The binder covered a surface of the Lj965 prophage protein, from Bacillales, formed by a helix carrying acidic and polar side chains, a proline-rich loop and the exposed edge of a strand. Everything described here, structures and outcomes alike, came from computational prediction, and binding was never measured.

Target sequence: MLLSQNDADELLSMIKKIRETSPINFPKLGKSVQMEATSANETVKFVFDVNRKGTLKVTKVTYQTRYQKSVILLRLDIDGPEHLNPDGTIIPCPHIHVYREGFDDSWAFPLDKEIKTDASDLLQVLSDFLDYNKVVDRPPILYTGGGLFDDHEG

Starting 64-residue minibinder: MKLRVLRARLFRERGVWMVSLKVEDDDGELKTYIGPLNDDRFPKEIRELIEVNWDRLPFEVVEQ

Predicted structure:
């Protein structure tokens, strides 16, 4: 699906609502979770993904926004490999990929230039990622059990 | 049930007060929660912690 830049910018900027009414469980290592969402008037559909599959690193997570279940608008990577942008620039992780017409999600930017968050707190990252996506009326996010790293930066 | 609060933070997103909690239960299991301060969908023990023990929580408040 080809998405014009003007359409992509509109999709990124619109107010969104998560359809799930129950609390969202942050995925355990090796798992993923999806959240269905809509525009405020419910005419546009989005999916938010939190993915911890395919890794043994407890700190590695990908958060992404998809339009119509297929077009990646945003992809936020924590504790993954560095990224080579189309212009040859190397972007360290953590970073966020942003859709650009003609490039899909191949452009990435340092996370701290785009989203004010704490990259060592994976639930905080999810909350701030949803805020960056203009999500309102969202349920609590919870993680029960061990496995998230302790943060001691203080 | 006894929960030891390891970290508590208040912050605002889109005009809504949010709470972030890290707690440890009696078995030493870590539990992490984040969401709107007044949301009634938090687990019962967490809702009670927020409402009953508000003044005693070690909140770090992040203002905009």
């Amino acid at each position: 699906m080809l998405l014009s830049q003007n359409d992509a910018d509109e999709l990124l900027s619109m107010i969104k609502k998560i359809r799930e009414t129950s609390p969202i469980n942050f995925p355990k290592l090796g798992k993923s979770v999806q959240m269905e969402a809509t525009s405020a008037n419910e005419t546009v559909k989005f999916v938010f993904d939190v993915n911890r599959k395919g890794t043994l690193k407890v700190t590695k997570v990908t958060y992404q926004t998809r339009y119509q279940k297929s077009v990646i608008l945003l992809r936020l990577d924590i504790d993954g490999p560095e990224h080579l942008n189309p212009d040859g620039t190397i972007i360290p992780c953590p970073h966020i990929h942003v859709y650009r017409e003609g490039f899909d999600d191949s452009w990435a930017f340092p996370l701290d230039k785009e989203i004010k968050t704490d990259a060592s707190d994976l639930l905080q990252v999810l909350s701030d990622f949803l805020d960056y996506n203009k999500v309102v009326d969202r349920p609590p996010i919870l993680y029960t059990g061990g496995g998230l790293f302790d943060d001691h930066e203080g | 049930m006894k929960l030891r609060v390891l970290r508590a933070r208040l912050f605002r997103e889109r005009g809504v007060w949010m709470v972030s909690l890290k707690v440890e239960d009696d078995d030493g299991e870590l539990k992490t929660y984040i969401g709107p301060l007044n949301d009634d969908r938090f687990p019962k023990e967490i809702r009670e912690l927020i409402e009953v023990n508000w003044d005693r929580l070690p909140f770090e408040v992040v203002e905009q």

The binder's third strand paired with the target's backbone at Ile141 and Tyr143, while its first strand faced the helix. Each step made one swap in the parent sequence, the best design up to that point, and was compared with it.

## Step 1: position 33

p.Tyr33Gln ranked far lower. On the binder's third strand, Tyr33 had rested against target Leu142, and with glutamine no reliable complex was predicted. A flexible amide was probably a poor substitute for a ring beside that leucine.

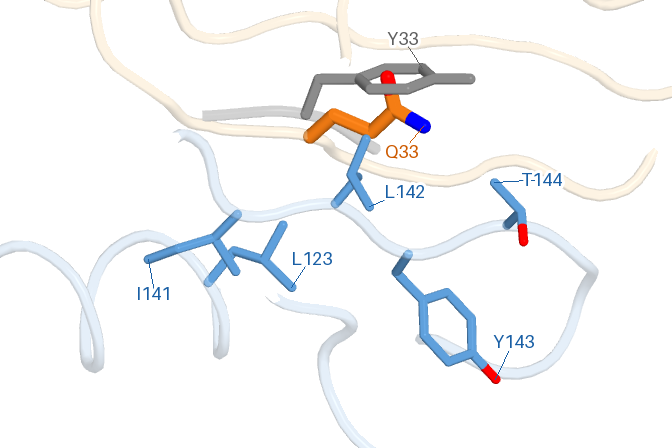
p.Tyr33Gln overlaid on the parent's pose near target Ile141, Leu142 and Tyr143, with the old side chain gray, the new one orange and target residues blue. Throughout, dashed lines are the polar contacts of just the one model drawn; the text goes by what most predictions agree on, which may be fewer bonds.

## Step 2: position 7

With p.Arg7Glu, predicted affinity fell steeply. Arg7, on the binder's first strand, had formed a salt bridge with target Asp121. The variant could not be placed with confidence, plausibly because reversing the charge turned attraction into repulsion.

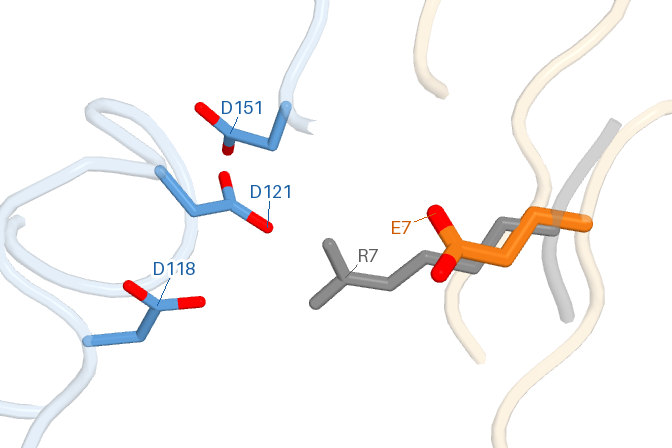
p.Arg7Glu overlaid on the parent's pose near target Asp118, Asp121 and Asp151.

## Step 3: position 42

p.Phe42Thr was far inferior by the score. The binder's loop residue Phe42 had lain against target Pro140, and the variant's binding mode was uncertain. Aromatic rings pair well with proline, and threonine was probably too small to do the same job.

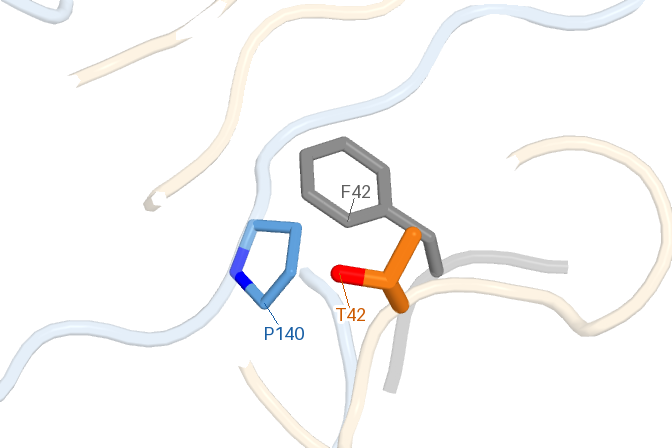
p.Phe42Thr overlaid on the parent's pose beside target Pro140.

## Step 4: position 41

Predicted binding was greatly reduced by p.Arg41Phe. From the same binder loop, Arg41 had stretched along target Pro23, Pro139 and Pro140. Phenylalanine gave no dependable arrangement, suggesting that a rigid ring could not stand in for the long, flexible, charged side chain.

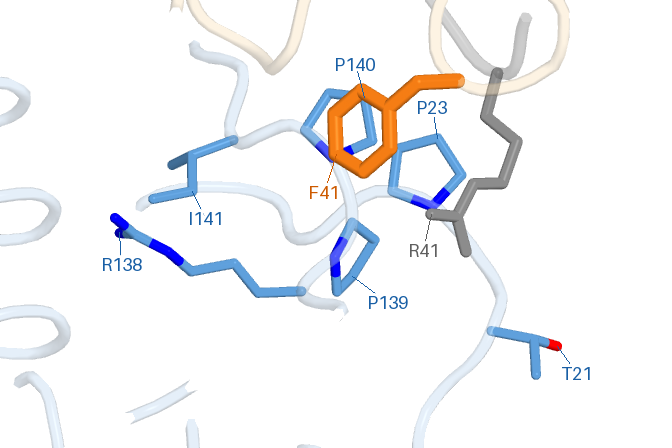
p.Arg41Phe overlaid on the parent's pose near target Pro23, Pro139 and Pro140.

## Step 5: position 9

p.Arg9Tyr ranked much lower. Arg9, on the binder's first strand, had shared target Asp121 with Arg7. Neutral tyrosine could not make that salt bridge, which may explain why no convincing complex emerged.

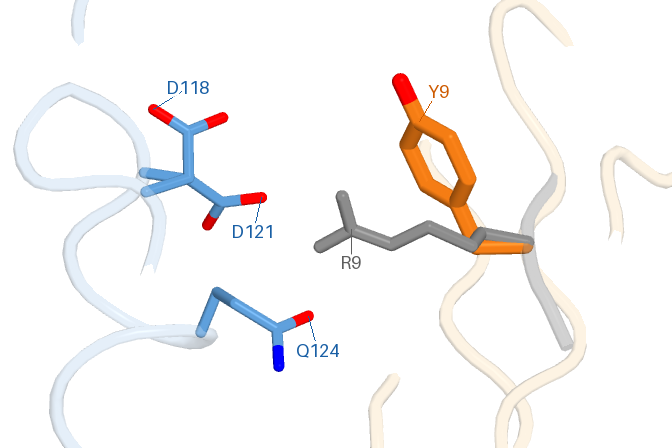
p.Arg9Tyr overlaid on the parent's pose near target Asp118, Asp121 and Gln124.

## Step 6: position 62

Predicted affinity rose with p.Val62Arg. Valine, on the binder's fourth strand, had made no consistent contact. Arginine reached the target, forming a salt bridge with Asp128, lying against Gln124 and hydrogen bonding to the backbone of Lys116. Binder Glu13 also settled against target Ser127. Length and positive charge apparently suited this acidic helix, and the swap entered the parent sequence.

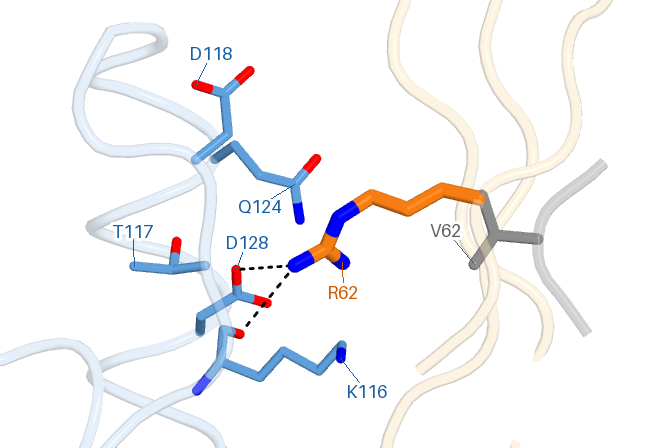
p.Val62Arg with target Lys116, Gln124 and Asp128.

## Step 7: position 41

p.Arg41Val was much inferior by the score. In the updated parent, binder Arg41 hydrogen bonded to the backbone of target Thr21 and Arg138, besides touching the prolines. Valine, whose variant could not be positioned reliably, had neither the reach nor the side-chain donors for those interactions.

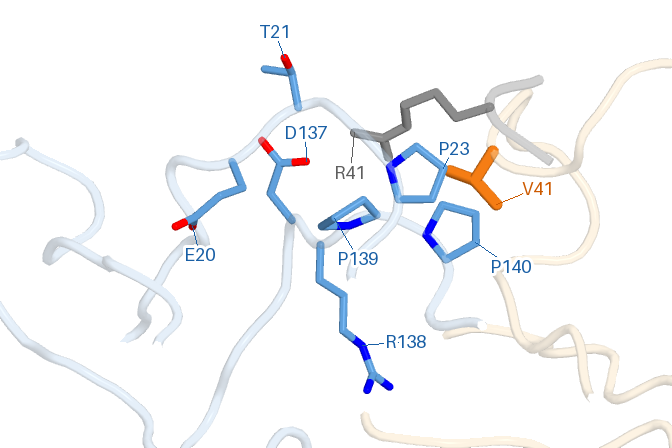
p.Arg41Val overlaid on the parent's pose near target Thr21, Pro23, Arg138 and Pro140.

## Step 8: position 41

For p.Arg41Tyr, predicted affinity decreased sharply, and the complex was again uncertain. Tyrosine offered bulk and a hydroxyl, but these were probably no match for arginine's ability to follow the target prolines and still donate hydrogen bonds to the backbone.

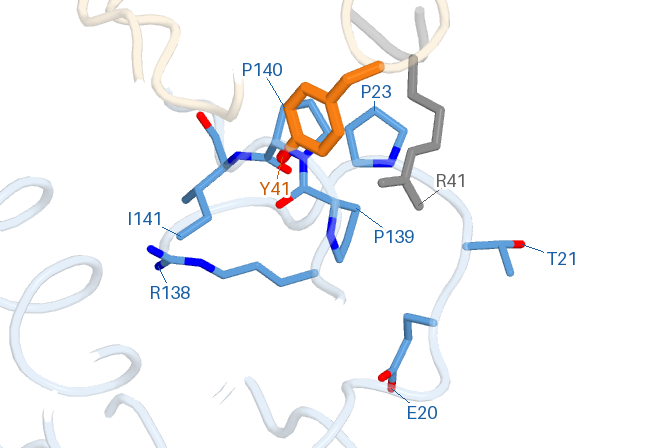
p.Arg41Tyr overlaid on the parent's pose near target Thr21, Arg138, Pro139 and Pro140.

## Step 9: position 22

p.Lys22Gly ranked lower. Lys22, on the binder's second strand, had lain against target Phe149 and formed a salt bridge with Asp151, whereas glycine only grazed Phe149. Binder Arg7 also lost target Asp121 and Phe11 lost Gln124. New contacts, including a salt bridge from binder Arg14 to target Asp128, apparently did not compensate. Glycine may also have loosened the strand.

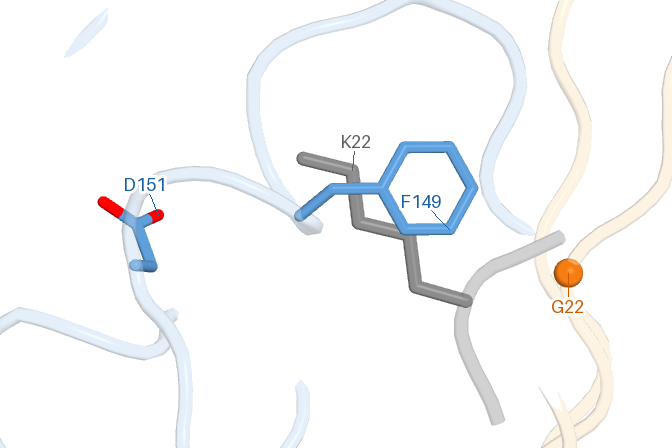
p.Lys22Gly with target Phe149 and Asp151.

## Step 10: position 41

Predicted binding was heavily reduced with p.Arg41Ile, which yielded no trustworthy placement. Isoleucine kept a hydrocarbon surface for the target prolines but gave up the charge and the hydrogen bonds to Thr21 and Arg138. Taken with phenylalanine, valine and tyrosine, this suggested that packing alone was insufficient here.

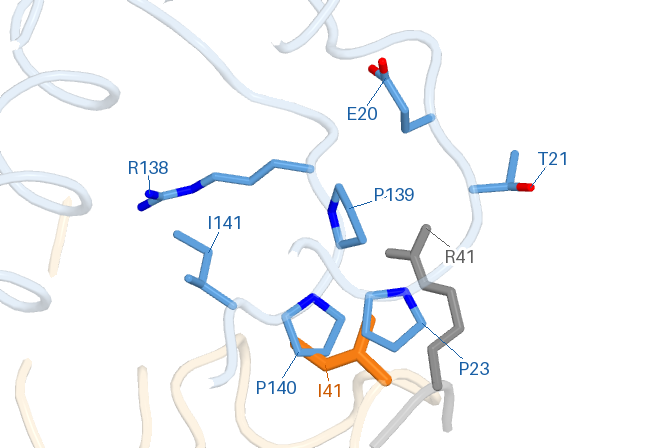
p.Arg41Ile overlaid on the parent's pose near target Thr21, Pro23, Arg138 and Pro139.

## Step 11: position 11

p.Phe11His ranked far below the parent sequence. Phe11, on the binder's first strand, had leaned on target Gln124, and histidine left the docking in doubt. Its smaller, more polar ring may have covered the helix less well, though that contact hardly explained so large a loss.

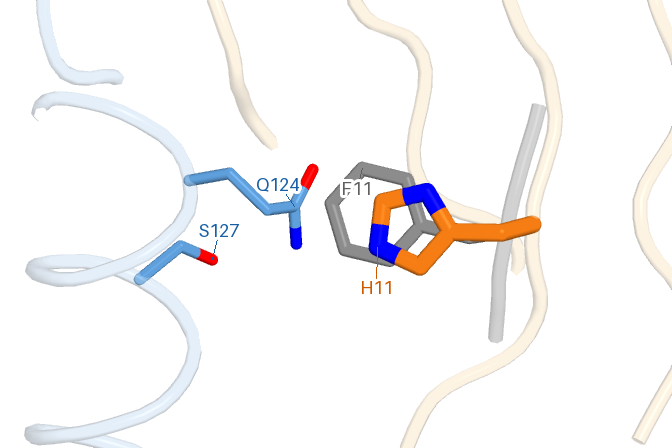
p.Phe11His with target Gln124 and Ser127.

## Step 12: position 9

Predicted affinity fell markedly with p.Arg9His. In this parent, binder Arg9 both paired with target Asp121 and hydrogen bonded to Gln124. Histidine, shorter and mostly uncharged, gave no credible complex. As with tyrosine, the likely cause was the loss of a far-reaching positive charge.

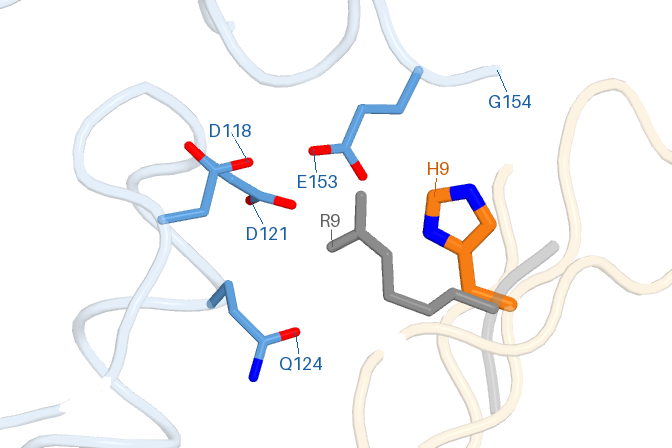
p.Arg9His with target Asp118, Asp121 and Gln124.

## Step 13: position 13

p.Glu13Gln was far superior by the score. Glu13, on the binder's first strand, had formed a salt bridge with target Arg138 and a hydrogen bond with Ser127, but sat close to the like charges of Asp128 and Asp131. Glutamine hydrogen bonded to Asp128, Arg138 and both the side chain and backbone of Ser127, while still touching Asp131.

An amide can donate as well as accept hydrogen bonds, and relief of the repulsion seemingly outweighed the lost salt bridge and binder Arg14's lost contact with Asp131. Gln13 joined Arg62 in the parent sequence.

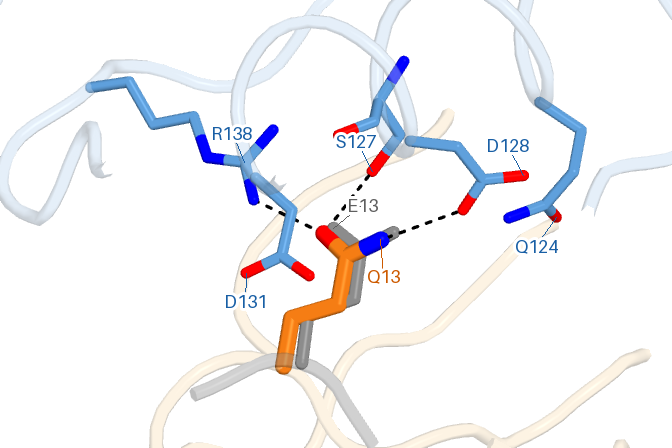
p.Glu13Gln with target Ser127, Asp128, Asp131 and Arg138.

## Step 14: position 35

With p.Gly35Met, predicted affinity decreased greatly. Gly35, on the binder's third strand, had only brushed target Pro140. Methionine pressed against it, but binder Ile34 lost its packing with target Gln124 and Ile141, and Arg41 lost its hydrogen bond to Thr21. The added bulk probably wedged a close-fitting region apart.

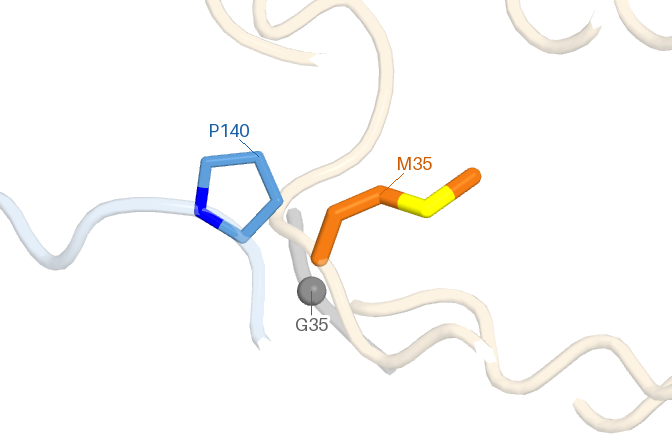
p.Gly35Met beside target Pro140.

## Step 15: position 33

p.Tyr33Trp ranked higher. Where tyrosine had touched only target Leu142, tryptophan also covered Pro23 and Pro140. Binder Met18 gained contact with target Arg138, Lys31 with Leu142, and Arg41 formed a salt bridge with Asp137. In exchange, binder Arg41 left target Pro23, Ile34 stopped packing against Ile141, and Gln13 lost its bond to the Ser127 backbone.

Set beside the glutamine result, this implied that the nonpolar patch favored a broad aromatic face. Trp33 was carried forward.

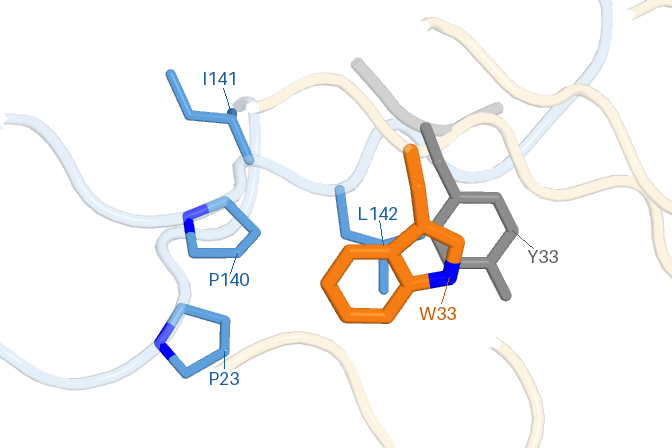
p.Tyr33Trp with target Pro23, Pro140 and Leu142.

## Step 16: position 18

Predicted binding was essentially unchanged by p.Met18Phe. Both side chains, on the binder's second strand, rested against target Arg138, so either seemed adequate there. Added contacts, including binder Arg7 with target Glu153 and Ile34 with Ile141, brought no clear gain, and the parent sequence kept methionine.

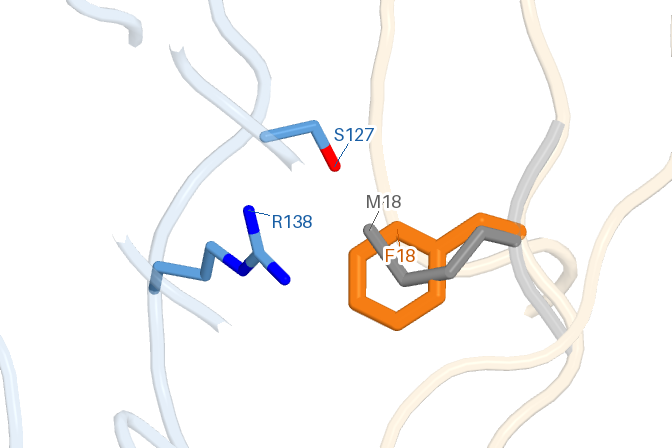
p.Met18Phe with target Ser127 and Arg138.

## Step 17: position 42

p.Phe42Ala ranked far lower. Alanine did not maintain the ring's contact with target Pro140, and binder Arg14, Met18 and Lys31 came away from target Val136, Arg138 and Leu142, respectively. New salt bridges, from binder Arg9 to target Asp118 and from Lys22 to Asp150 and Asp151, did not offset this. As with threonine, a small side chain probably left the loop unsupported.

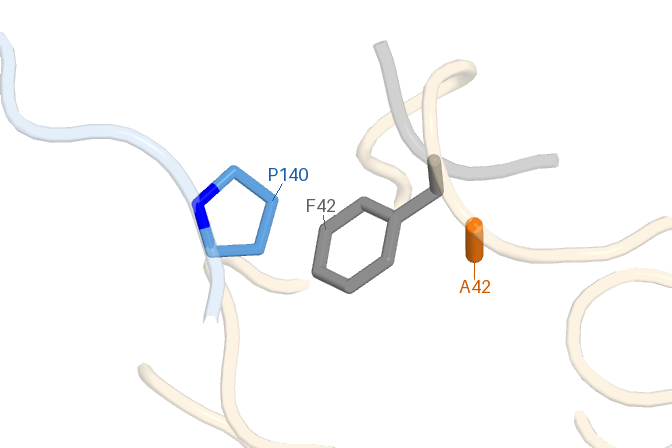
p.Phe42Ala beside target Pro140.

## The final design and the target's preferences

The best design was p.Glu13Gln + p.Tyr33Trp + p.Val62Arg. It ranked far higher than the start, and its interface was predicted with confidence.

Final sequence: MKLRVLRARLFRQRGVWMVSLKVEDDDGELKTWIGPLNDDRFPKEIRELIEVNWDRLPFEVREQ

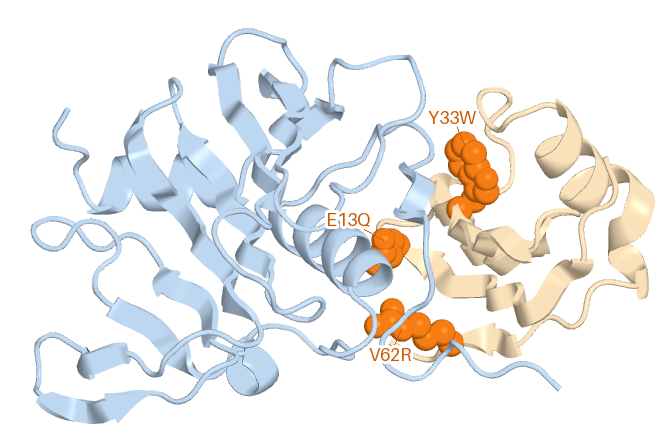
The whole final complex, with the target pale blue, the binder pale orange and the side chains that differ from the start as orange spheres.

Along the target's acidic helix, the predictions favored long, positive side chains: binder Arg7 and Arg9 for target Asp121, and Arg62 for Asp128. They preferred a neutral amide at binder position 13, among target Ser127, Asp128, Asp131 and Arg138, and phenylalanine over histidine at position 11, against Gln124.

At the target's strand edge and prolines, the modelled interface rested on backbone pairing through binder Leu30, Thr32 and Ile34, with large aromatics at positions 33 and 42 covering target Pro23, Pro140 and Leu142. Arginine was favored at binder position 41 for combining packing with polar bonds, while position 18 accepted methionine or phenylalanine.

The predictions argued against acidic side chains facing the helix's aspartates, smaller or more polar replacements for the aromatics, uncharged replacements for Arg9 or Arg41, glycine at position 22, and bulk at Gly35, where a new contact came at the expense of its neighbors.